Substitutions in a minibinder against a DUF861 domain-containing protein

The binder covers a patch of β-strands and neighbouring loops on a DUF861 domain-containing protein from Actinomycetes. The strands present aromatic and charged side chains, while the loops supply leucines, prolines and acidic residues. All structures and binding outcomes described here are computed rather than measured.

Target sequence: MTIHASSTGVFEGIPDSGLLLPPTATPLSGDIHTRTSELFAPAGAKSSVGFWQASVGRSHWNFEDYSEAILVLAGRVVVTEDGGEPVALGPGDVAVFPLGWTGEWDVTEELRKFYVVFP

Starting binder, 88 residues: GKLSKEEIKAVVKKYVEKMKDIENPTKEDAIAAARELAKELVEKSGGKLSKEEIVIALLEFYKKGMGMSAERLGLANIQLQAIVKEVQ

This is the structural model for those sequences.
């Protein structure tokens, strides 16, 4: 059976997933509120797919256990790998955070993204 | 007494390894292991660990034992808070 969703309707009533917390992501500038709707996340799977929303704020991320590809659907985020240059992302932009990526996410407008977590 | 960071990590690792021994683990398997982990931390510390210290240990267990991303850990957090409240 095909598992599917529309990106335009998924954020209405998107489930609360609380504050962004370590160990993978550490808020740097106060509380960051998140919401998450999983599309595909079976127990024991190494991959997951879904939609995520985050309020404005800076956080440090450590992708020590997985990679993630994202498509920004709304909002703005500047991502800066540790030791690297900032990359500004807005609606329509795609980014991949390969296994081992560490750096900052600076959400400057409430972010809505489609994500794929993978090995 | 209170547990060291190293002792907490050792307990977490024990439960991570138990999850790896389960073929096709379910959400219920993870919840059960998390509950036992939290109970063990309370017992070994004589109840001296804070709620936050126990939640952090449970999040590390979910991350390592179930491969949970930051997005999934956020969804699990409410359940983890309830487990900590139950065992304290």
């Amino acid at each position: 059976m095909t598992i599917h969703a529309s990106s335009t309707g998924v954020f209405e009533g998107i489930p609360d997933s609380g504050l962004l917390l370590p160990p993978t992501a550490t808020p740097l500038s106060g509380d960051i509120h998140t919401r998450t709707s999983e599309l595909f996340a079976p127990a024991g799977a190494k991959s997951s797919v879904g939609f995520w929303q985050a309020s404005v704020g800076r956080s440090h991320w450590n992708f020590e256990d997985y990679s993630e590809a994202i498509l920004v659907l709304a909002g703005r985020v500047v991502v800066t790998e540790d030791g690297g240059e900032p990359v500004a992302l807005g609606p329509g932009d795609v980014a991949v955070f390969p296994l081992g990526w560490t750096g900052e996410w600076d959400v400057t407008e409430e972010l809505r993204k489609f994500y794929v977590v993978f090995p | 007494g209170k547990l060291s960071k190293e002792e907490i990590k050792a307990v977490v690792k024990k439960y991570v390894e138990k999850m790896k021994d389960i073929e096709n683990p379910t959400k219920e398997d993870a919840i059960a292991a998390a509950r036992e982990l939290a109970k063990e931390l309370v017992e070994k510390s004589g109840g001296k660990l804070s709620k936050e210290e126990i939640v952090i240990a449970l999040l590390e267990f979910y991350k390592k034992g179930m491969g949970m991303s930051a997005e999934r850990l956020g969804l699990a957090n409410i359940q983890l808070q309830a487990i900590v409240k139950e065992v304290q």

The starting design meets the target mainly through helices 3 and 4. On helix 3, L59 rests on target L21, K63 forms salt bridges with target E64 and D65, and K64 also pairs with target D65. S69, in the connecting loop, meets target Y66 and V117. On helix 4, A70 lies against target T24 and W61, E71 and R72 pair with target K113 and E38 respectively, and L75 covers target S17, T36 and E38. Each step alters the best binder so far, called the working design, and is compared with it. Substituted positions always belong to the binder.

Step 1 combines P to T at position 25 with A to I at position 70, which seems to hurt predicted binding. The isoleucine keeps the alanine's contacts and adds target L20 and A25, while loop position 25 only skims the target before and after. Extra contact evidently need not mean a better fit: the branched side chain may be awkward here, or the loop may miss its rigid proline.

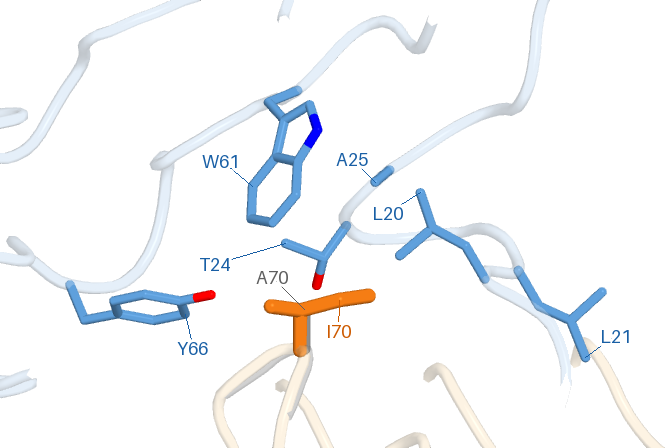
A to I at position 70 near target L20, T24, A25 and W61, with the old side chain gray, the new one orange and target residues blue. These views use one predicted model apiece and draw its polar contacts as dashes; some don't hold up in repeat predictions, and the text doesn't count them.

Step 2 introduces A to G at position 70, E to P at 71, L to F at 73 and L to F at 75. Predicted affinity drops sharply, and the binder cannot be placed reliably. Proline cannot reproduce the salt bridge from E71 to target K113, and glycine lacks the methyl group that meets target W61, but neither can be singled out.

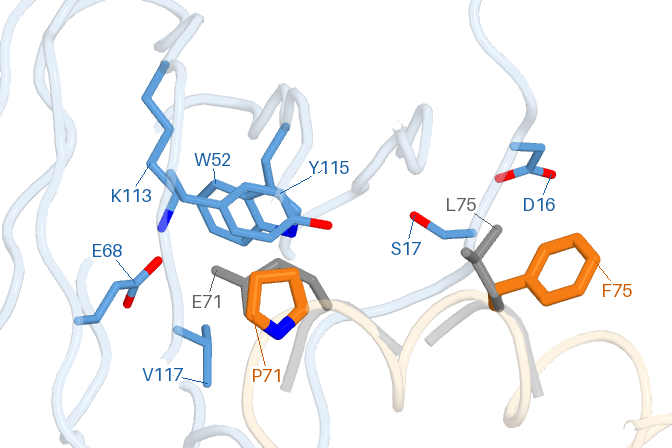
E to P at position 71 and L to F at 75, with target S17, W52, K113 and Y115.

Step 3 makes L to F at position 59, K to H at 63, K to L at 64 and N to D at 77. The binder is expected to bind far less avidly, and its modelled placement is uncertain. Replacing both lysines removes the positive charges facing target E64 and D65, a plausible contribution to the loss.

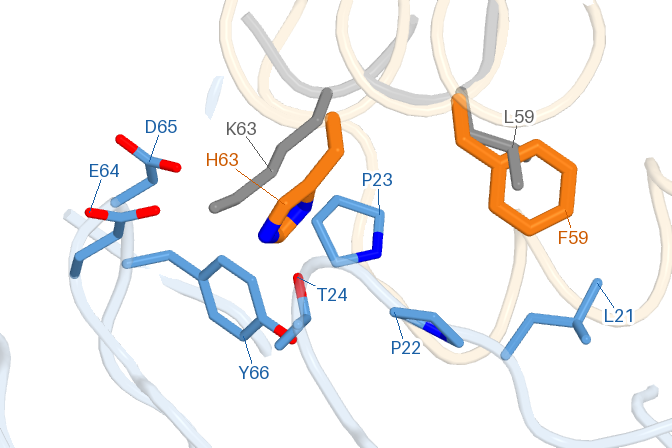
K to H at position 63 and L to F at 59, overlaid on the earlier pose beside target L21, P23, E64 and D65.

In step 4, K to D at position 63 with N to R at 77 produces looser predicted binding than the working design. No dependable complex emerges. Aspartate would probably be repelled by the two target acids that K63 attracts, although the large arginine near target L21 may also matter.

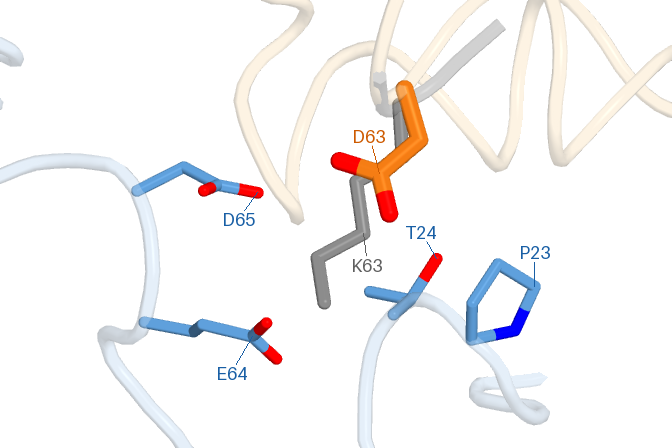
K to D at position 63, with target P23, E64 and D65.

Assuming the binder acquires E to D at position 71 and G to P at 74 in step 5, the complex is expected to be much less stable. Its geometry is unresolved. Aspartate keeps the charge but may fall short of target K113, and proline could distort helix 4 where it passes target S17.

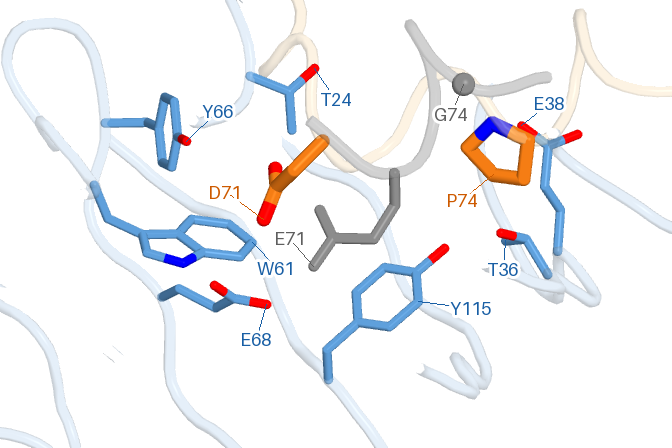
E to D at position 71 and G to P at 74, with target T36, E38, E68 and Y115.

Step 6 brings K to H at position 63, A to E at 70, E to S at 71 and G to N at 74. The set seems very harmful to predicted binding and yields no trustworthy arrangement. It removes charged partners for target E64, D65 and K113 while putting an acid where alanine meets the ring of target W61.

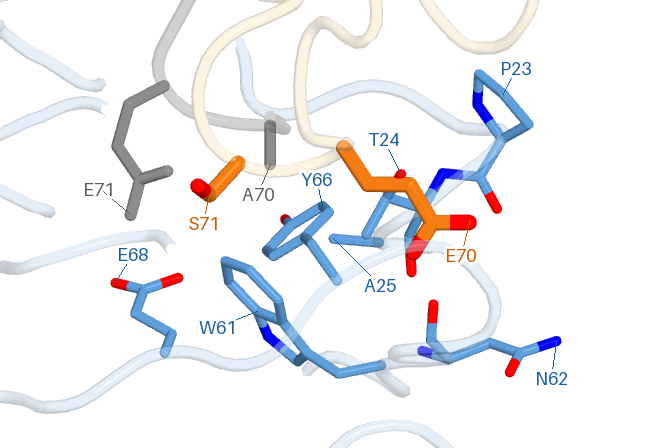
E to S at position 71 and A to E at 70, overlaid on the earlier pose near target T24, W61, Y66 and E68.

With S to E at position 69, A to E at 70, R to Q at 72 and L to V at 73 in step 7, affinity is predicted to fall steeply. The model finds no convincing way to dock the binder. Two new acids and the loss of the arginine paired with target E38 may suit this already acidic surface poorly.

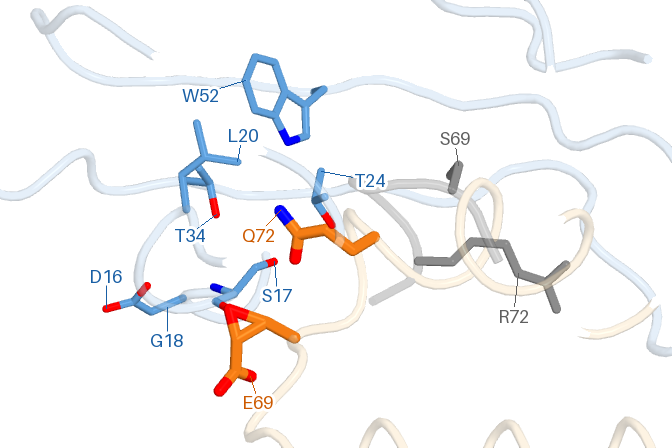
R to Q at position 72 and S to E at 69, with target D16, S17, T24 and W52.

Step 8 applies K to N at position 27, M to Q at 68, L to G at 75 and N to Q at 77. The binder is predicted to bind less avidly, with no well-defined placement. Three of the original residues only graze the target, so suspicion falls on position 75, where glycine gives up the packing on target T36 and E38 and may loosen the helix.

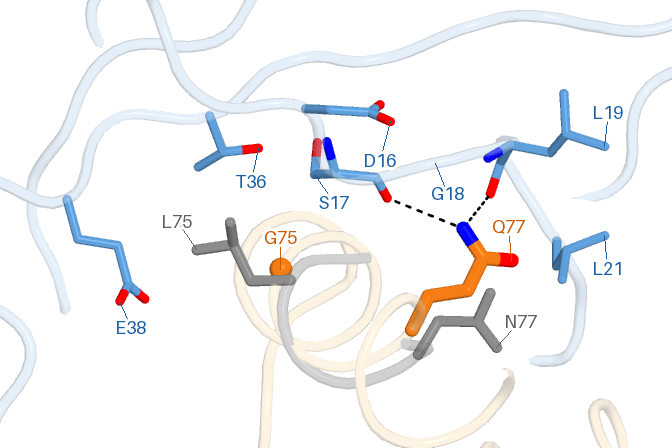
N to Q at position 77 and L to G at 75, with target L19, L21, T36 and E38.

In step 9, T to E at position 26, K to E at 63, M to Y at 66 and E to S at 71 give far looser computed binding. The orientation is again uncertain. Positions 26 and 66 are peripheral, so likelier causes are the reversed charge opposite target E64 and D65 and the lost partner for target K113.

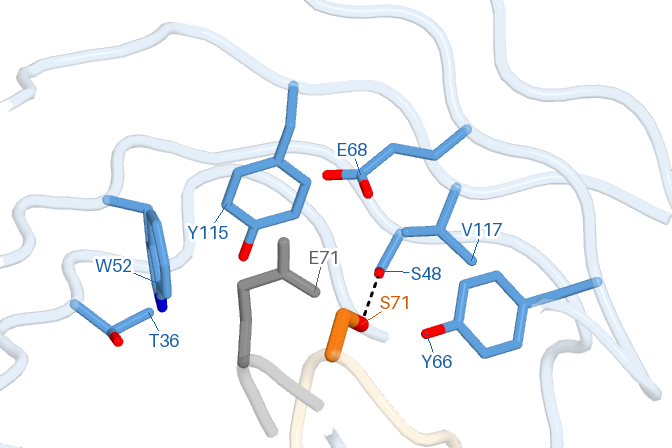
E to S at position 71, with target W52, E68 and Y115.

If the binder takes S to T at position 69, E to Y at 71, L to F at 73 and L to I at 75 in step 10, the predicted complex is less stable. Tyrosine might complement target W52 and Y115 but cannot replace the charge of E71. Without a reliable structure, individual effects remain unknown.

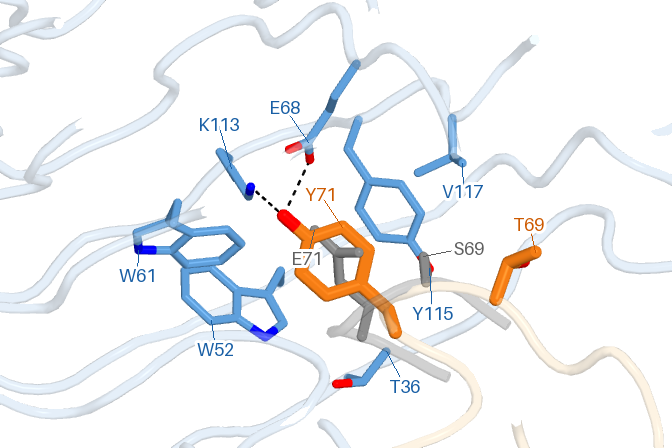
E to Y at position 71 and S to T at 69, with target W52, K113, Y115 and V117.

Step 11, E to M at position 60, seems to help predicted binding. The glutamate on helix 3 hardly reaches target P23, whereas methionine packs against it, and binder L73 now does too. A flexible nonpolar side chain is probably a better match for the proline ring than a charged one. This variant becomes the working design.

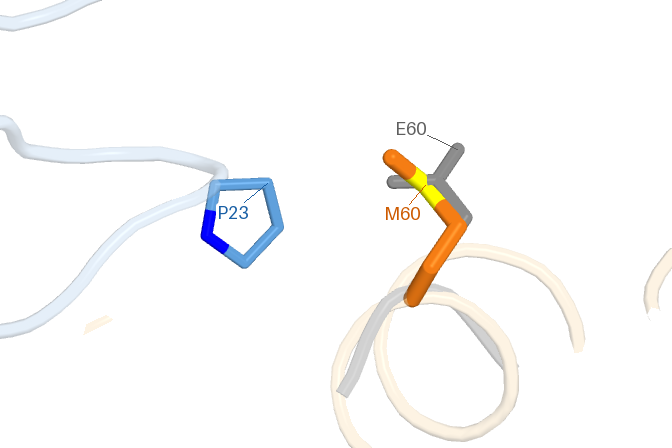
E to M at position 60 beside target P23.

With A to P at position 70 and N to Q at 77 in step 12, affinity is expected to stay put. Proline, often tolerated at the start of a helix, packs against target T24, Y66 and V117, and the backbone hydrogen bond shifts from target Y66 to T24. Glutamine reaches target G18, L19 and L21 and hydrogen-bonds to the L19 backbone. These gains may be offset by lost contacts, including binder A70 with target W61 and binder S69 with target Y66. The pair is not kept at this step.

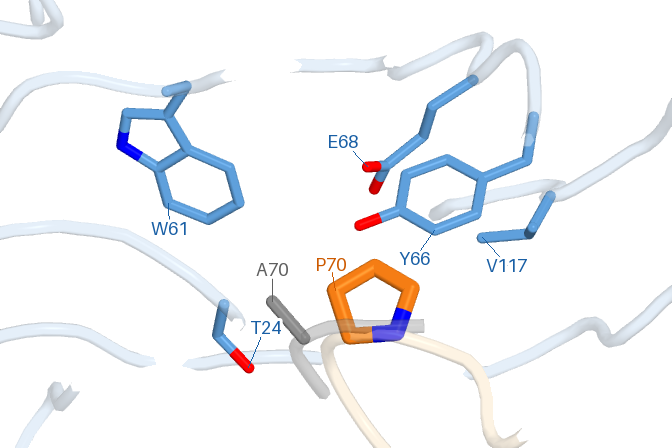
A to P at position 70, with target T24, W61, Y66 and V117.

Step 13 makes A to P at position 70, L to V at 75, N to Q at 77 and A to E at 82, and the binder is predicted to bind more avidly. P70 sits much as in step 12, and Q77 again bonds to the target L19 backbone. Valine retains target T36 and E38 but leaves S17, while binder S69 gains a hydrogen bond to target S48. Only V75 and E82 distinguish this variant from the previous one. The smaller valine may let the helix settle better, though an indirect effect of E82, which has no persistent target contact, is possible. All four substitutions are carried forward.

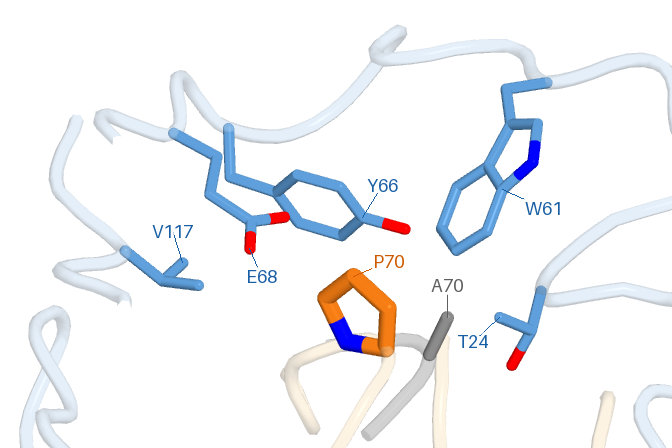
A to P at position 70 amid target T24, W61, Y66 and V117.

In step 14, S to Q at position 69 with G to K at 74 produces much looser predicted binding than the working design. The binder has no clear placement. Both substitutions put long side chains where small residues approach the target, at S48 and V117 in one case and S17 in the other, so crowding is plausible.

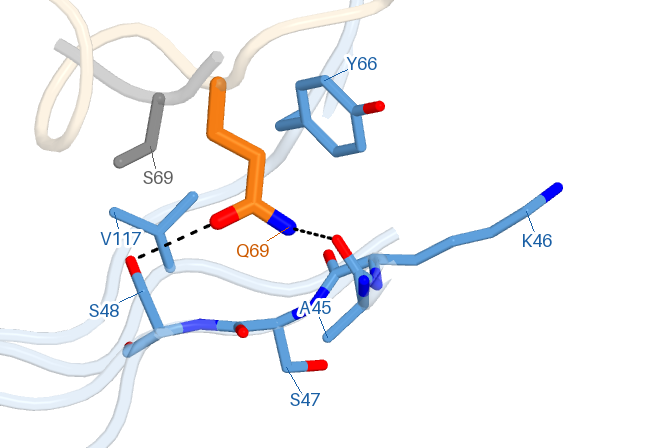
S to Q at position 69, with target S48, Y66 and V117.

Assuming M to Y at position 68 and R to M at 72 in step 15, the modelled complex is about as stable as before. Methionine gives up the salt bridge to target E38 and the hydrogen bond to the target A41 backbone, but packs on target A41 and S48. The tyrosine merely brushes target Y66. The salt bridge thus appears dispensable in this pairing, perhaps because packing compensates. Neither substitution is retained.

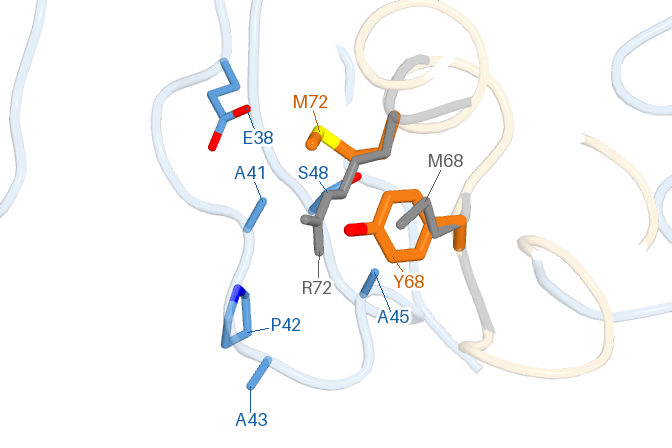
R to M at position 72 and M to Y at 68, with target E38, A41 and S48.

Step 16 pairs E to R at position 52 with M to F at 66, which seems to improve predicted binding. Arginine preserves the packing on target L21 and adds a salt bridge to target D31, while position 66 has no lasting target contact in either form. The new charge pair is the more visible explanation, although the two substitutions are not tested apart. The gain comes despite the loss of the salt bridges from binder K64 and the bond from binder P70 to target T24. Both substitutions join the working design.

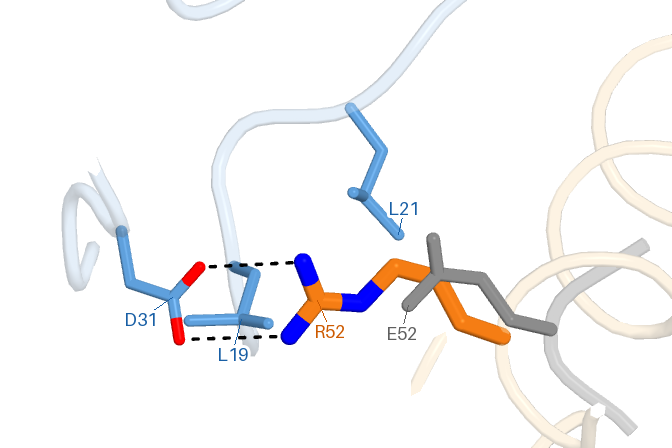
E to R at position 52, with target L19, L21 and D31.

With G to A at position 74 in step 17, computed affinity decreases greatly. Alanine only lightly touches target S17 and T36, and binder Q77 loses its packing on target G18. These small differences do not account for so large an effect. One inference is that helix 4 lies too close to the target here to accommodate even a methyl group.

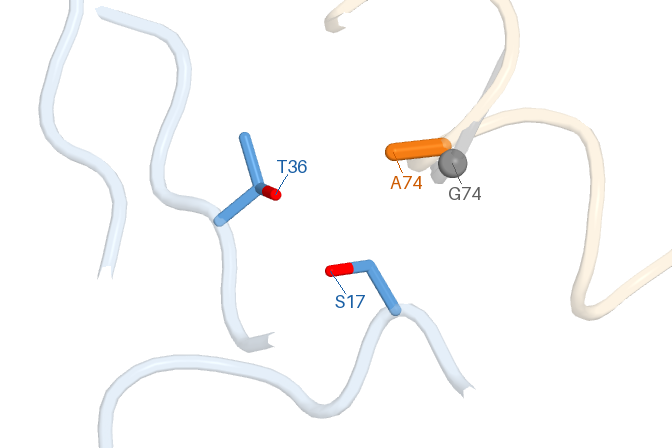
G to A at position 74 next to target S17 and T36.

Step 18 introduces P to D at position 70, E to Y at 71, G to S at 74 and L to N at 80. The binder is predicted to bind far less avidly. Tyrosine packs broadly and hydrogen-bonds to target E68 and K113, but the salt bridge is gone. Aspartate bonds to target T24 and Y66 yet loses W61, and position 80 stays off the interface. The new hydrogen bonds do not rescue the variant, and the serine at 74 could by itself explain much of the decline.

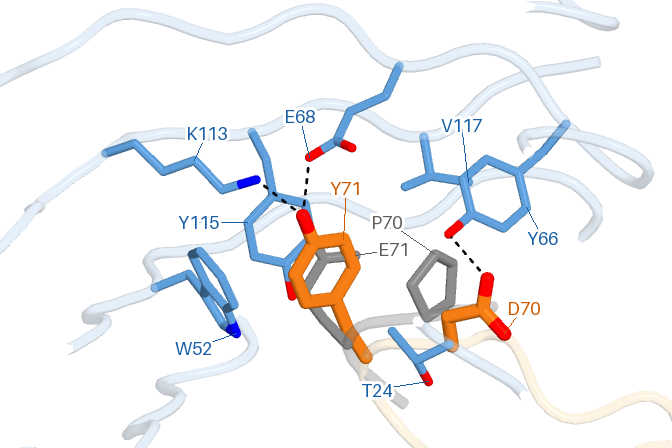
E to Y at position 71 and P to D at 70, with target T24, Y66, E68 and K113.

In step 19, G to A at position 74 with L to A at 80 gives looser predicted binding than the working design. A74 again grazes target S17 and T36, and binder S69 loses its bond to target S48. Packing around target L21, P23 and T24 rearranges, suggesting a shifted binder. The penalty is milder than in step 17, but position 80 makes no steady target contact, and the reason is unclear.

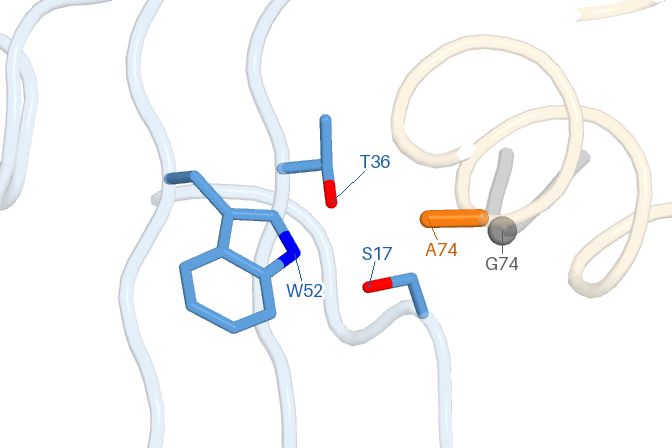
G to A at position 74, with target S17, T36 and W52.

The best design overall comes from step 16. It differs from the start by R52, M60, F66, P70, V75, Q77 and E82, and is predicted to bind far better, with a confidently modelled interface.

Final binder: GKLSKEEIKAVVKKYVEKMKDIENPTKEDAIAAARELAKELVEKSGGKLSKREIVIALLMFYKKGFGMSPERLGVAQIQLQEIVKEVQ

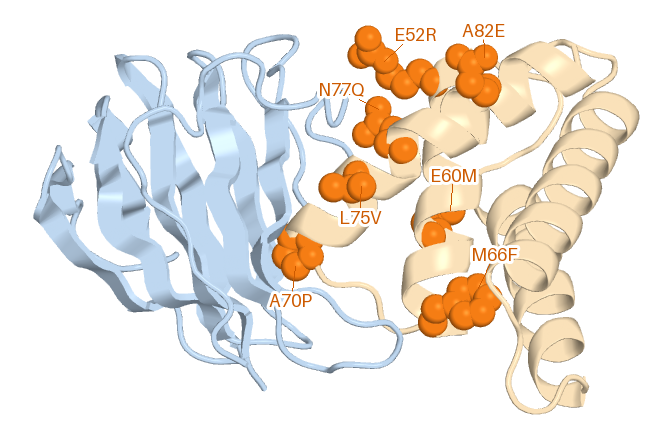
The final complex, with the target pale blue, the binder pale orange and side chains that differ from the start as orange spheres.

The predictions favor nonpolar cover for the target's L21–P23 loop, supplied by binder I56, L59, M60 and L73, with methionine at 60 the one gain shown in isolation. They also favor positive residues at binder positions 52 and 63, facing target D31 and the E64/D65 pair. Binder E71 is best left in place against target W52, Y115 and K113: despite the like charge of nearby target E68, every variant replacing it fares worse, though always alongside other substitutions. Position 72 appears more tolerant, accepting arginine or, together with Y68, methionine.

Elsewhere the predictions favor compact residues: serine at binder position 69, proline or alanine at 70, and valine at 75 over target T36 and E38. Glutamine at 77 can reach the target L19 backbone, while binder I78 rests on target D16 and S17. The computed outcomes argue against acids at binder positions 63 and 70, against bulk at 69 and 70 and, most clearly, against any replacement of glycine at 74.